A tyrosine on a strand of beta-xylosidase from Enterobacteriaceae lay within reach of three strands of a 91-residue minibinder. Around it, the target offered a broad surface of aromatic side chains mixed with polar and charged ones. Every structure and every effect on binding described here was computed, and none was measured.

Target sequence: MARRWQHFTFRSETRMQFSPVHFQQSAGLTCYYNSKNWSYCFVDYEEGKGRTIKVIQLDHNVPSWPLHEQPIPVPESAESIWLRVDVDTLVYRYSYSFDGETWHTVPVTFEAWKLSDDYIGGRGFFTGAFVGLHCEDISGDGCHADFDYFTYEPV

Starting binder: GARVLNAEFVLSDGTIVEVTVIDMKEYGRRIVVVAIVKEKPDGSLEVFVFIYRKRRDGTVTREELEEAFREAEVKNYEKTVEEILEFLRSS

This is the structural model for those sequences.
Amino acid sequence: MARRWQHFTFRSETRMQFSPVHFQQSAGLTCYYNSKNWSYCFVDYEEGKGRTIKVIQLDHNVPSWPLHEQPIPVPESAESIWLRVDVDTLVYRYSYSFDGETWHTVPVTFEAWKLSDDYIGGRGFFTGAFVGLHCEDISGDGCHADFDYFTYEPV
Amino acid sequence: GARVLNAEFVLSDGTIVEVTVIDMKEYGRRIVVVAIVKEKPDGSLEVFVFIYRKRRDGTVTREELEEAFREAEVKNYEKTVEEILEFLRSS
């Protein structure tokens, strides 16, 4: 499920139940323009650490994963995981919560203007940026994310 | 370092599929992103993004690609699935 970036300032939020047991399983929020320009904030599983929150970005086809060495731990007791993204004209940030009340900012600031037609440039069709949910469960063993809602709110 | 490869595929109904492969060499992992871009009747775009995290020697299977197309409600995807699989084998 995805929603187009239609405003310079907005918030998108989701709440999910997700209990991965393998590193190939992930679920979270994406901000996507095209194959070479996007970010993904997700929960995965890391052996010896349990569930973690990480981010991955592709910027003009240059990848980065700034939280890989120090991923954000998800408490074992967390039954739900809230994720949201706040876009504020020139920057956007992901945040997470384990109770829906106390929110923590992922310590990575993304540049919202890098998901614009002007920055991406080039030939061909300009799609505009999207914000959306993603879940990968490849095993067929029934491990999947249950998303309770996905909201898009202009601010 | 990292190696990044991209490919684009266009279906007969105008649906665009963008595929990106990222090899995270120092972590022994591979990321494959498949984005299915559809034009809705009102002329706006709808994007379905599928992110597959694999071991470095892993790949996206036929079954995974077919499920992505089904979830995106795209028909007549069989030729494109074969083209994507060939790209992944050669990458």

Each round made one change to the template, meaning the best design up to that point.

## Round 1: Leu45

The first change put glutamate in place of Leu45, which sat on the binder's fourth strand against the target's Thr127. The variant was predicted to bind far more weakly and was dropped. It had no reliable docked position, so one can only infer that this template needed the leucine's nonpolar contact to steady that end of the sheet.

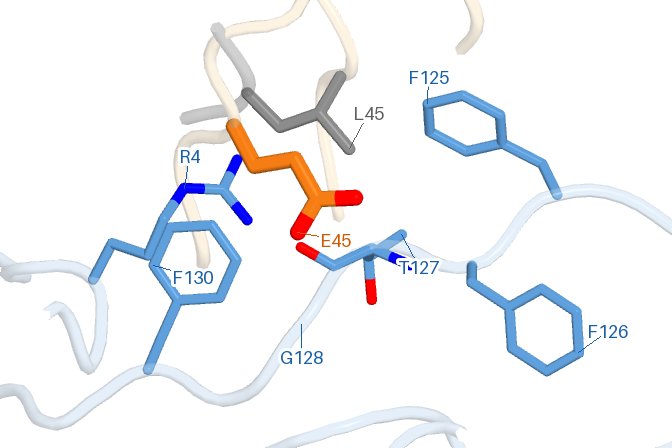
Glutamate (orange) in place of Leu45 (gray), overlaid on the template's pose, with target residues Arg4, Phe125, Phe126, Thr127, Gly128 and Phe130 in blue. Throughout, dashed lines are the polar contacts of just the one model drawn; the text follows the consensus of the predictions, so the two can differ.

## Round 2: Phe50

On the same strand, leucine went in place of Phe50, which only grazed the target's His134. This design came out far behind in the prediction, with no convincing placement on the target. So faint a contact does not explain the loss, though the ring may have supported the binder's own fold.

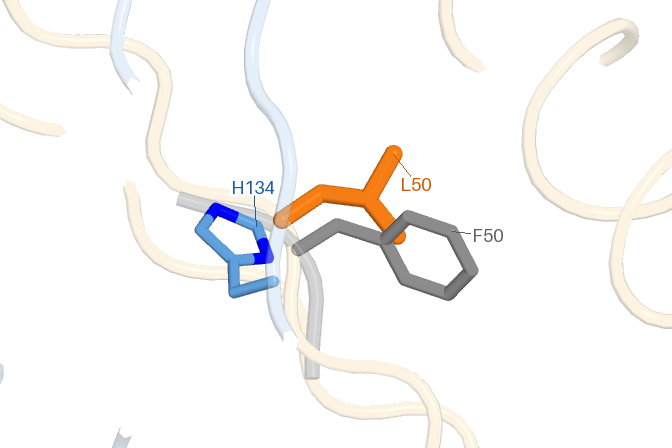
Leucine in place of Phe50, beside the target's His134.

## Round 3: Glu18

Glu18, on the binder's second strand, hydrogen-bonded to the target's Tyr32 and the backbone of Ser35 while resting against Asn34 and Ser35. Tryptophan in its place was predicted to diminish binding sharply, and the complex became uncertain. A bulky indole cannot accept hydrogen bonds as a carboxylate does, which probably made it a poor match for this polar patch.

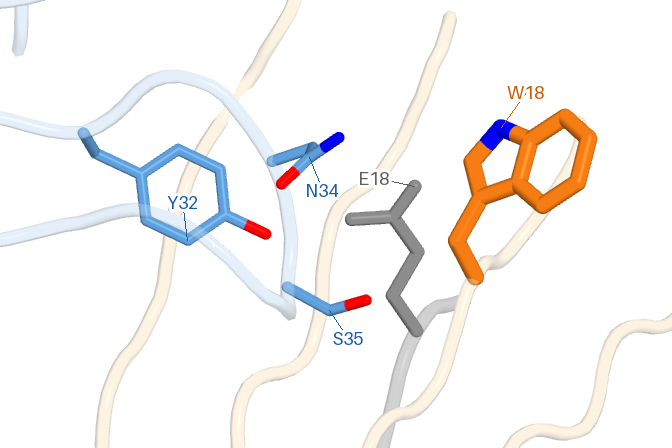
Tryptophan in place of Glu18, with the target's Tyr32, Asn34 and Ser35.

## Round 4: Asn6

Next came lysine in place of Asn6, a first-strand residue that touched the target's Lys36 and hydrogen-bonded to its Asn61. Predicted binding was much weaker, and no dependable arrangement emerged. Losing the amide's hydrogen bond is a plausible cause, perhaps compounded by a new positive charge near Lys36.

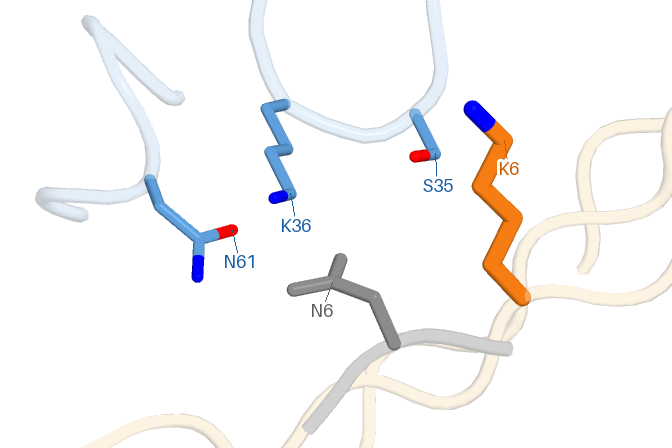
Lysine in place of Asn6, overlaid on the template's pose near the target's Ser35, Lys36 and Asn61.

## Round 5: Tyr27

From a binder loop, Tyr27 leaned on the target's His68 and Glu69 and hydrogen-bonded to the latter. With histidine in its place, the design fell far behind in the prediction, and the starting binder remained the template. The variant could not be placed with confidence. Its shorter side chain may have been unable to reach Glu69 as the tyrosine hydroxyl had.

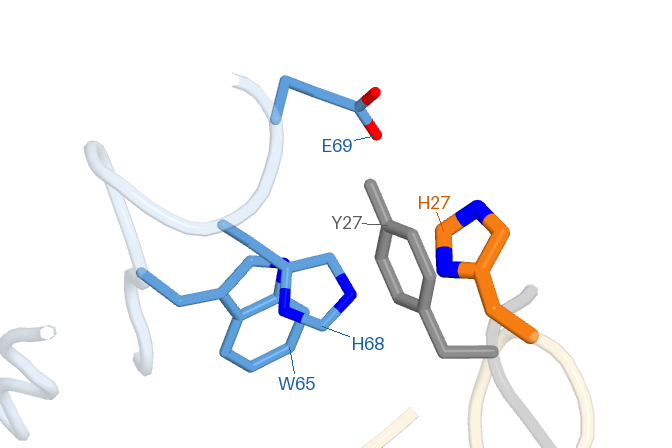
Histidine in place of Tyr27, overlaid on the template's pose near the target's Trp65, His68 and Glu69.

## Round 6: Val37

Phenylalanine went in place of Val37, a third-strand residue with no consistent target contact. The change was predicted to boost binding, and this design became the template.

The new ring lay against the target's Tyr32 and Phe126, while the binder's Val47 lost its own contact with Tyr32. The larger side chain probably bridged a gap that valine could not, burying aromatic surface on both partners.

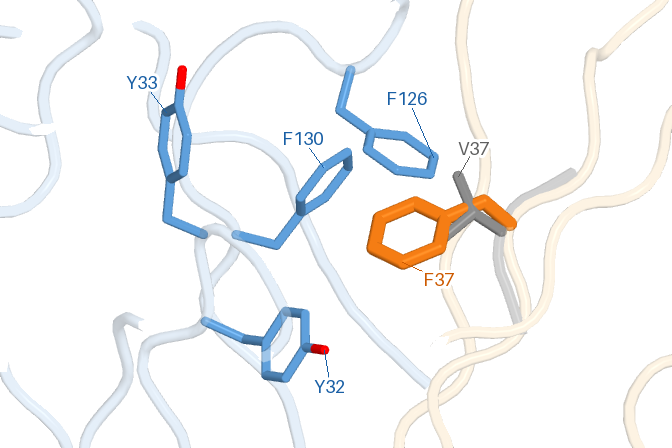
Phenylalanine in place of Val37, with the target's Tyr32, Tyr33, Phe126 and Phe130.

## Round 7: Asn6

This round put leucine in place of Asn6, the binder's contact with the target's Lys36 and Asn61. The variant was predicted to bind far more weakly and lacked a trustworthy pose. Leucine is uncharged and close to asparagine in size, so the simplest reading of both changes here is that the short amide and its hydrogen bond to Asn61 mattered.

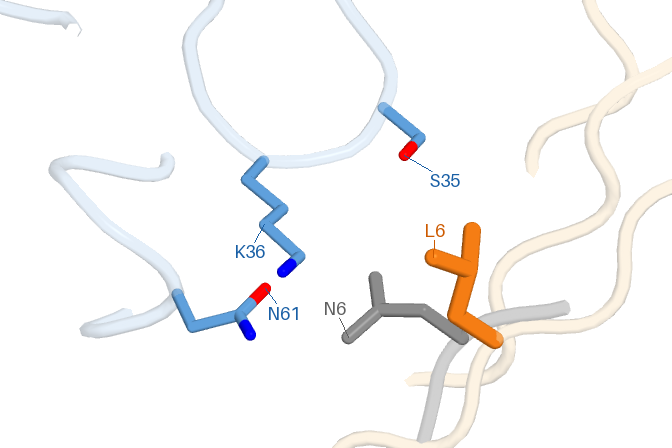
Leucine in place of Asn6, with the target's Ser35, Lys36 and Asn61.

## Round 8: Leu45

Glutamate was tried in place of Leu45 on the current template, where the leucine touched the target's Phe125 and Phe126. It came out ahead in the prediction and was carried forward.

Glu45 formed a salt bridge with the target's Arg4. The same change had been heavily penalized in round 1, and the two templates differed only at position 37. Phe37 may have taken over the nonpolar anchoring of this region, freeing position 45 to pair with a charge. A result on one template need not hold on the next.

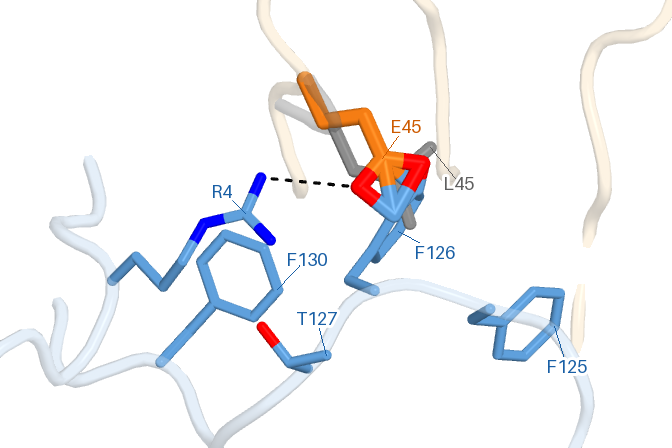
Glutamate in place of Leu45, with the target's Arg4, Phe125, Phe126, Thr127 and Phe130.

## Round 9: Lys54

The binder's Lys54, on the fourth strand, only brushed the target's Phe23, Gln24 and Glu136. Tyrosine in its place was predicted to diminish binding greatly, so lysine stayed.

The tyrosine settled against Phe23, but its binder neighbors lost contacts: Tyr52 no longer rested on the target's Glu136, nor Arg53 on Asp44. Arg53 also moved away from the like charge of the target's own Lys54. The ring seems to have disturbed this stretch of strand at a cost greater than any gain.

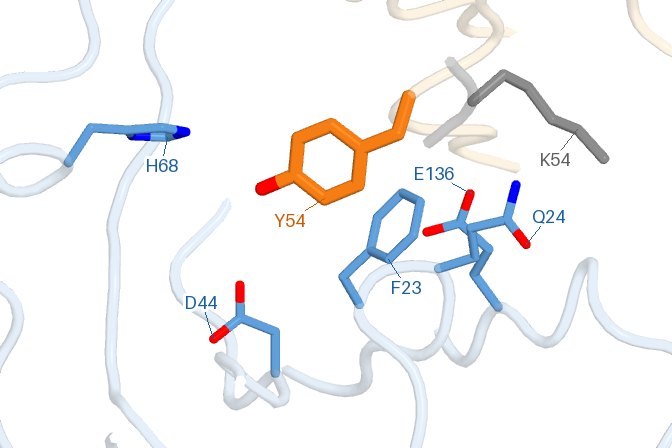
Tyrosine in place of the binder's Lys54, with the target's Phe23, Gln24, Asp44, His68 and Glu136.

## Round 10: Glu67

On the binder's first helix, arginine went in place of Glu67, which had no lasting contact with the target. Predicted binding was essentially unchanged, and the change was not kept. The arginine reached the target's Gly140 and hydrogen-bonded to its backbone, but such a peripheral bond may do little more than replace one with water.

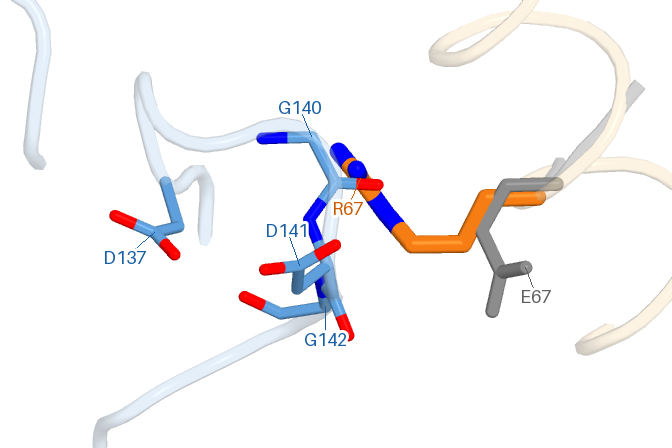
Arginine in place of Glu67, with the target's Asp137, Gly140, Asp141 and Gly142.

## Round 11: Arg29

Leucine in place of Arg29 altered a third-strand residue that lay against the target's Phe23. The two designs came out about level in the prediction, and the template kept its arginine.

Leucine still touched Phe23, suggesting that either side chain could supply that contact. Elsewhere, the binder's Arg53 gained a backbone hydrogen bond to the target's Gln24, and its Ile31 lost touch with the target's Ile56. Those shifts may have cancelled out.

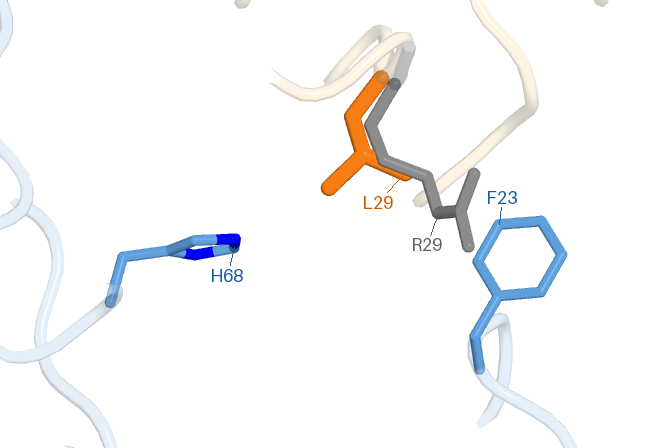
Leucine in place of Arg29, with the target's Phe23 and His68.

## Round 12: Ala35

Ala35, also on the binder's third strand, sat against the target's Tyr32. With glutamate in its place, the design was predicted to bind much more weakly and was set aside. No clear binding mode remained. A longer, charged side chain probably could neither fit nor stay hydrated where a methyl group had met the ring.

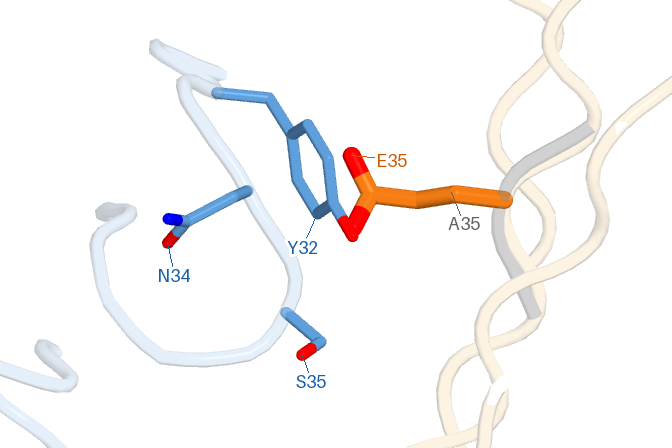
Glutamate in place of Ala35, overlaid on the template's pose near the target's Tyr32, Asn34 and Ser35.

## Round 13: Arg55

Tyrosine went in place of Arg55, a fourth-strand residue touching the target's Phe23. This was predicted to boost binding greatly, and the variant became the template.

Tyr55 kept the Phe23 contact, lay against the target's His22 as well, and hydrogen-bonded to that histidine. A ring with a polar tip appears well suited to this pair. The binder's Arg29 also gained a salt bridge with the target's Glu46, which may have helped, although it came near the target's positively charged Lys54.

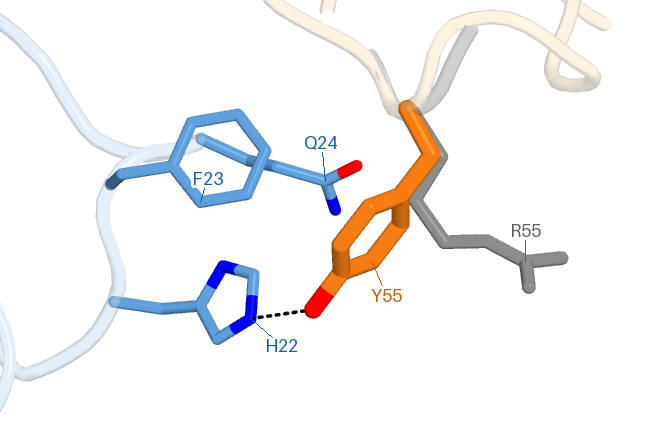
Tyrosine in place of Arg55, with the target's His22, Phe23 and Gln24.

## Round 14: Lys75

Glutamate in place of Lys75 reversed a charge in a binder loop, at a position with no regular target contact. The prediction hardly moved, and the template stood. Glutamate found no partner either, so the position was probably too remote to matter.

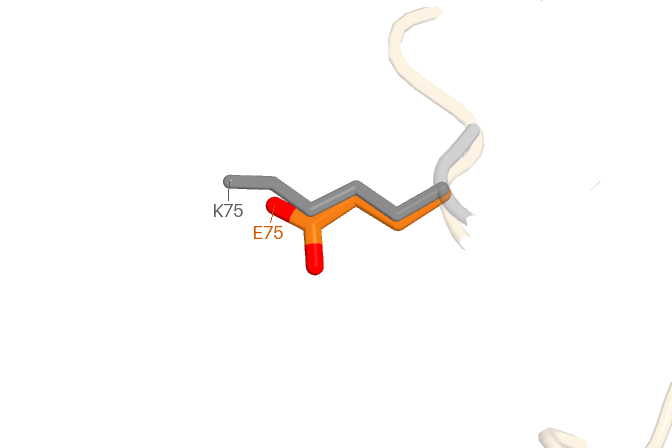
Glutamate in place of Lys75, with no target residue close enough to draw.

## Round 15: Tyr52

Lysine went in place of Tyr52, which rested on the target's Glu136 from the binder's fourth strand. The variant came out behind in the prediction and was not adopted.

The lysine hydrogen-bonded to the backbone of the target's Asp137, the binder's Arg53 gained a salt bridge with Glu136, and some close approaches between like charges disappeared. These favorable-looking shifts do not explain the result, although the ring's broad surface may have been worth more.

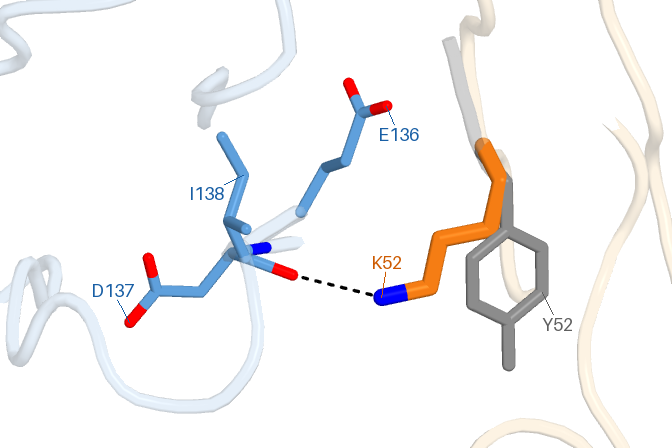
Lysine in place of Tyr52, with the target's Glu136, Asp137 and Ile138.

## The resulting design

The best design came from round 13. It carried phenylalanine in place of Val37, glutamate in place of Leu45 and tyrosine in place of Arg55, and was predicted to bind far more tightly than the starting binder.

Final sequence: GARVLNAEFVLSDGTIVEVTVIDMKEYGRRIVVVAIFKEKPDGSEEVFVFIYRKYRDGTVTREELEEAFREAEVKNYEKTVEEILEFLRSS

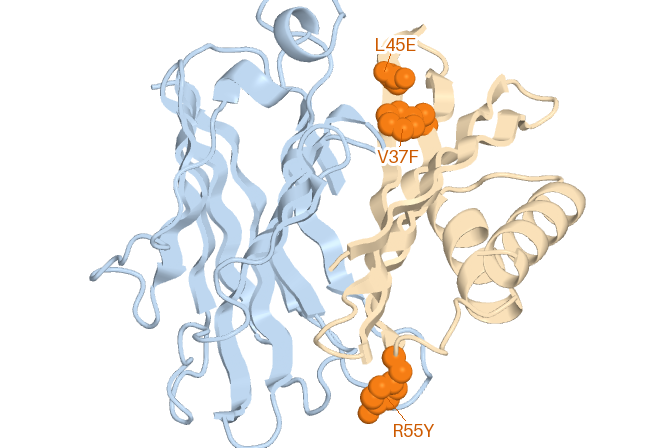
The whole final complex, with the target in pale blue, the binder in pale orange and the side chains that differ from the start as orange spheres.

## What the target wanted

The predictions favored a sheet with a nonpolar face. The binder's Val4, Ile22, Met24, Ile31 and Val33 covered the target's surface around Trp38, Ile56, Leu58 and Trp65. Its Val49 and Ile51 made backbone hydrogen bonds to the target's His134, and its Arg53 paired with Asp44. None of these was varied, so their importance rests on the modelled contacts alone.

Among the binder positions tested, the predictions favored a small residue at 35 and an aromatic one at 37, both against the target's Tyr32. They also favored tyrosines at 27, 52 and 55, facing the target's Glu69, Glu136 and His22 respectively, and the hydrogen-bonding side chains of the binder's Asn6 and Glu18. Glutamate at 45, opposite the target's Arg4, was favored only with Phe37 present.

They argued against charge at 35, a bulky ring at 18 or 54, giving up the amide at 6, and shrinking or removing the rings at 27, 50 and 52. Reversing the charge at 67 or 75, or putting leucine at 29, brought no predicted gain.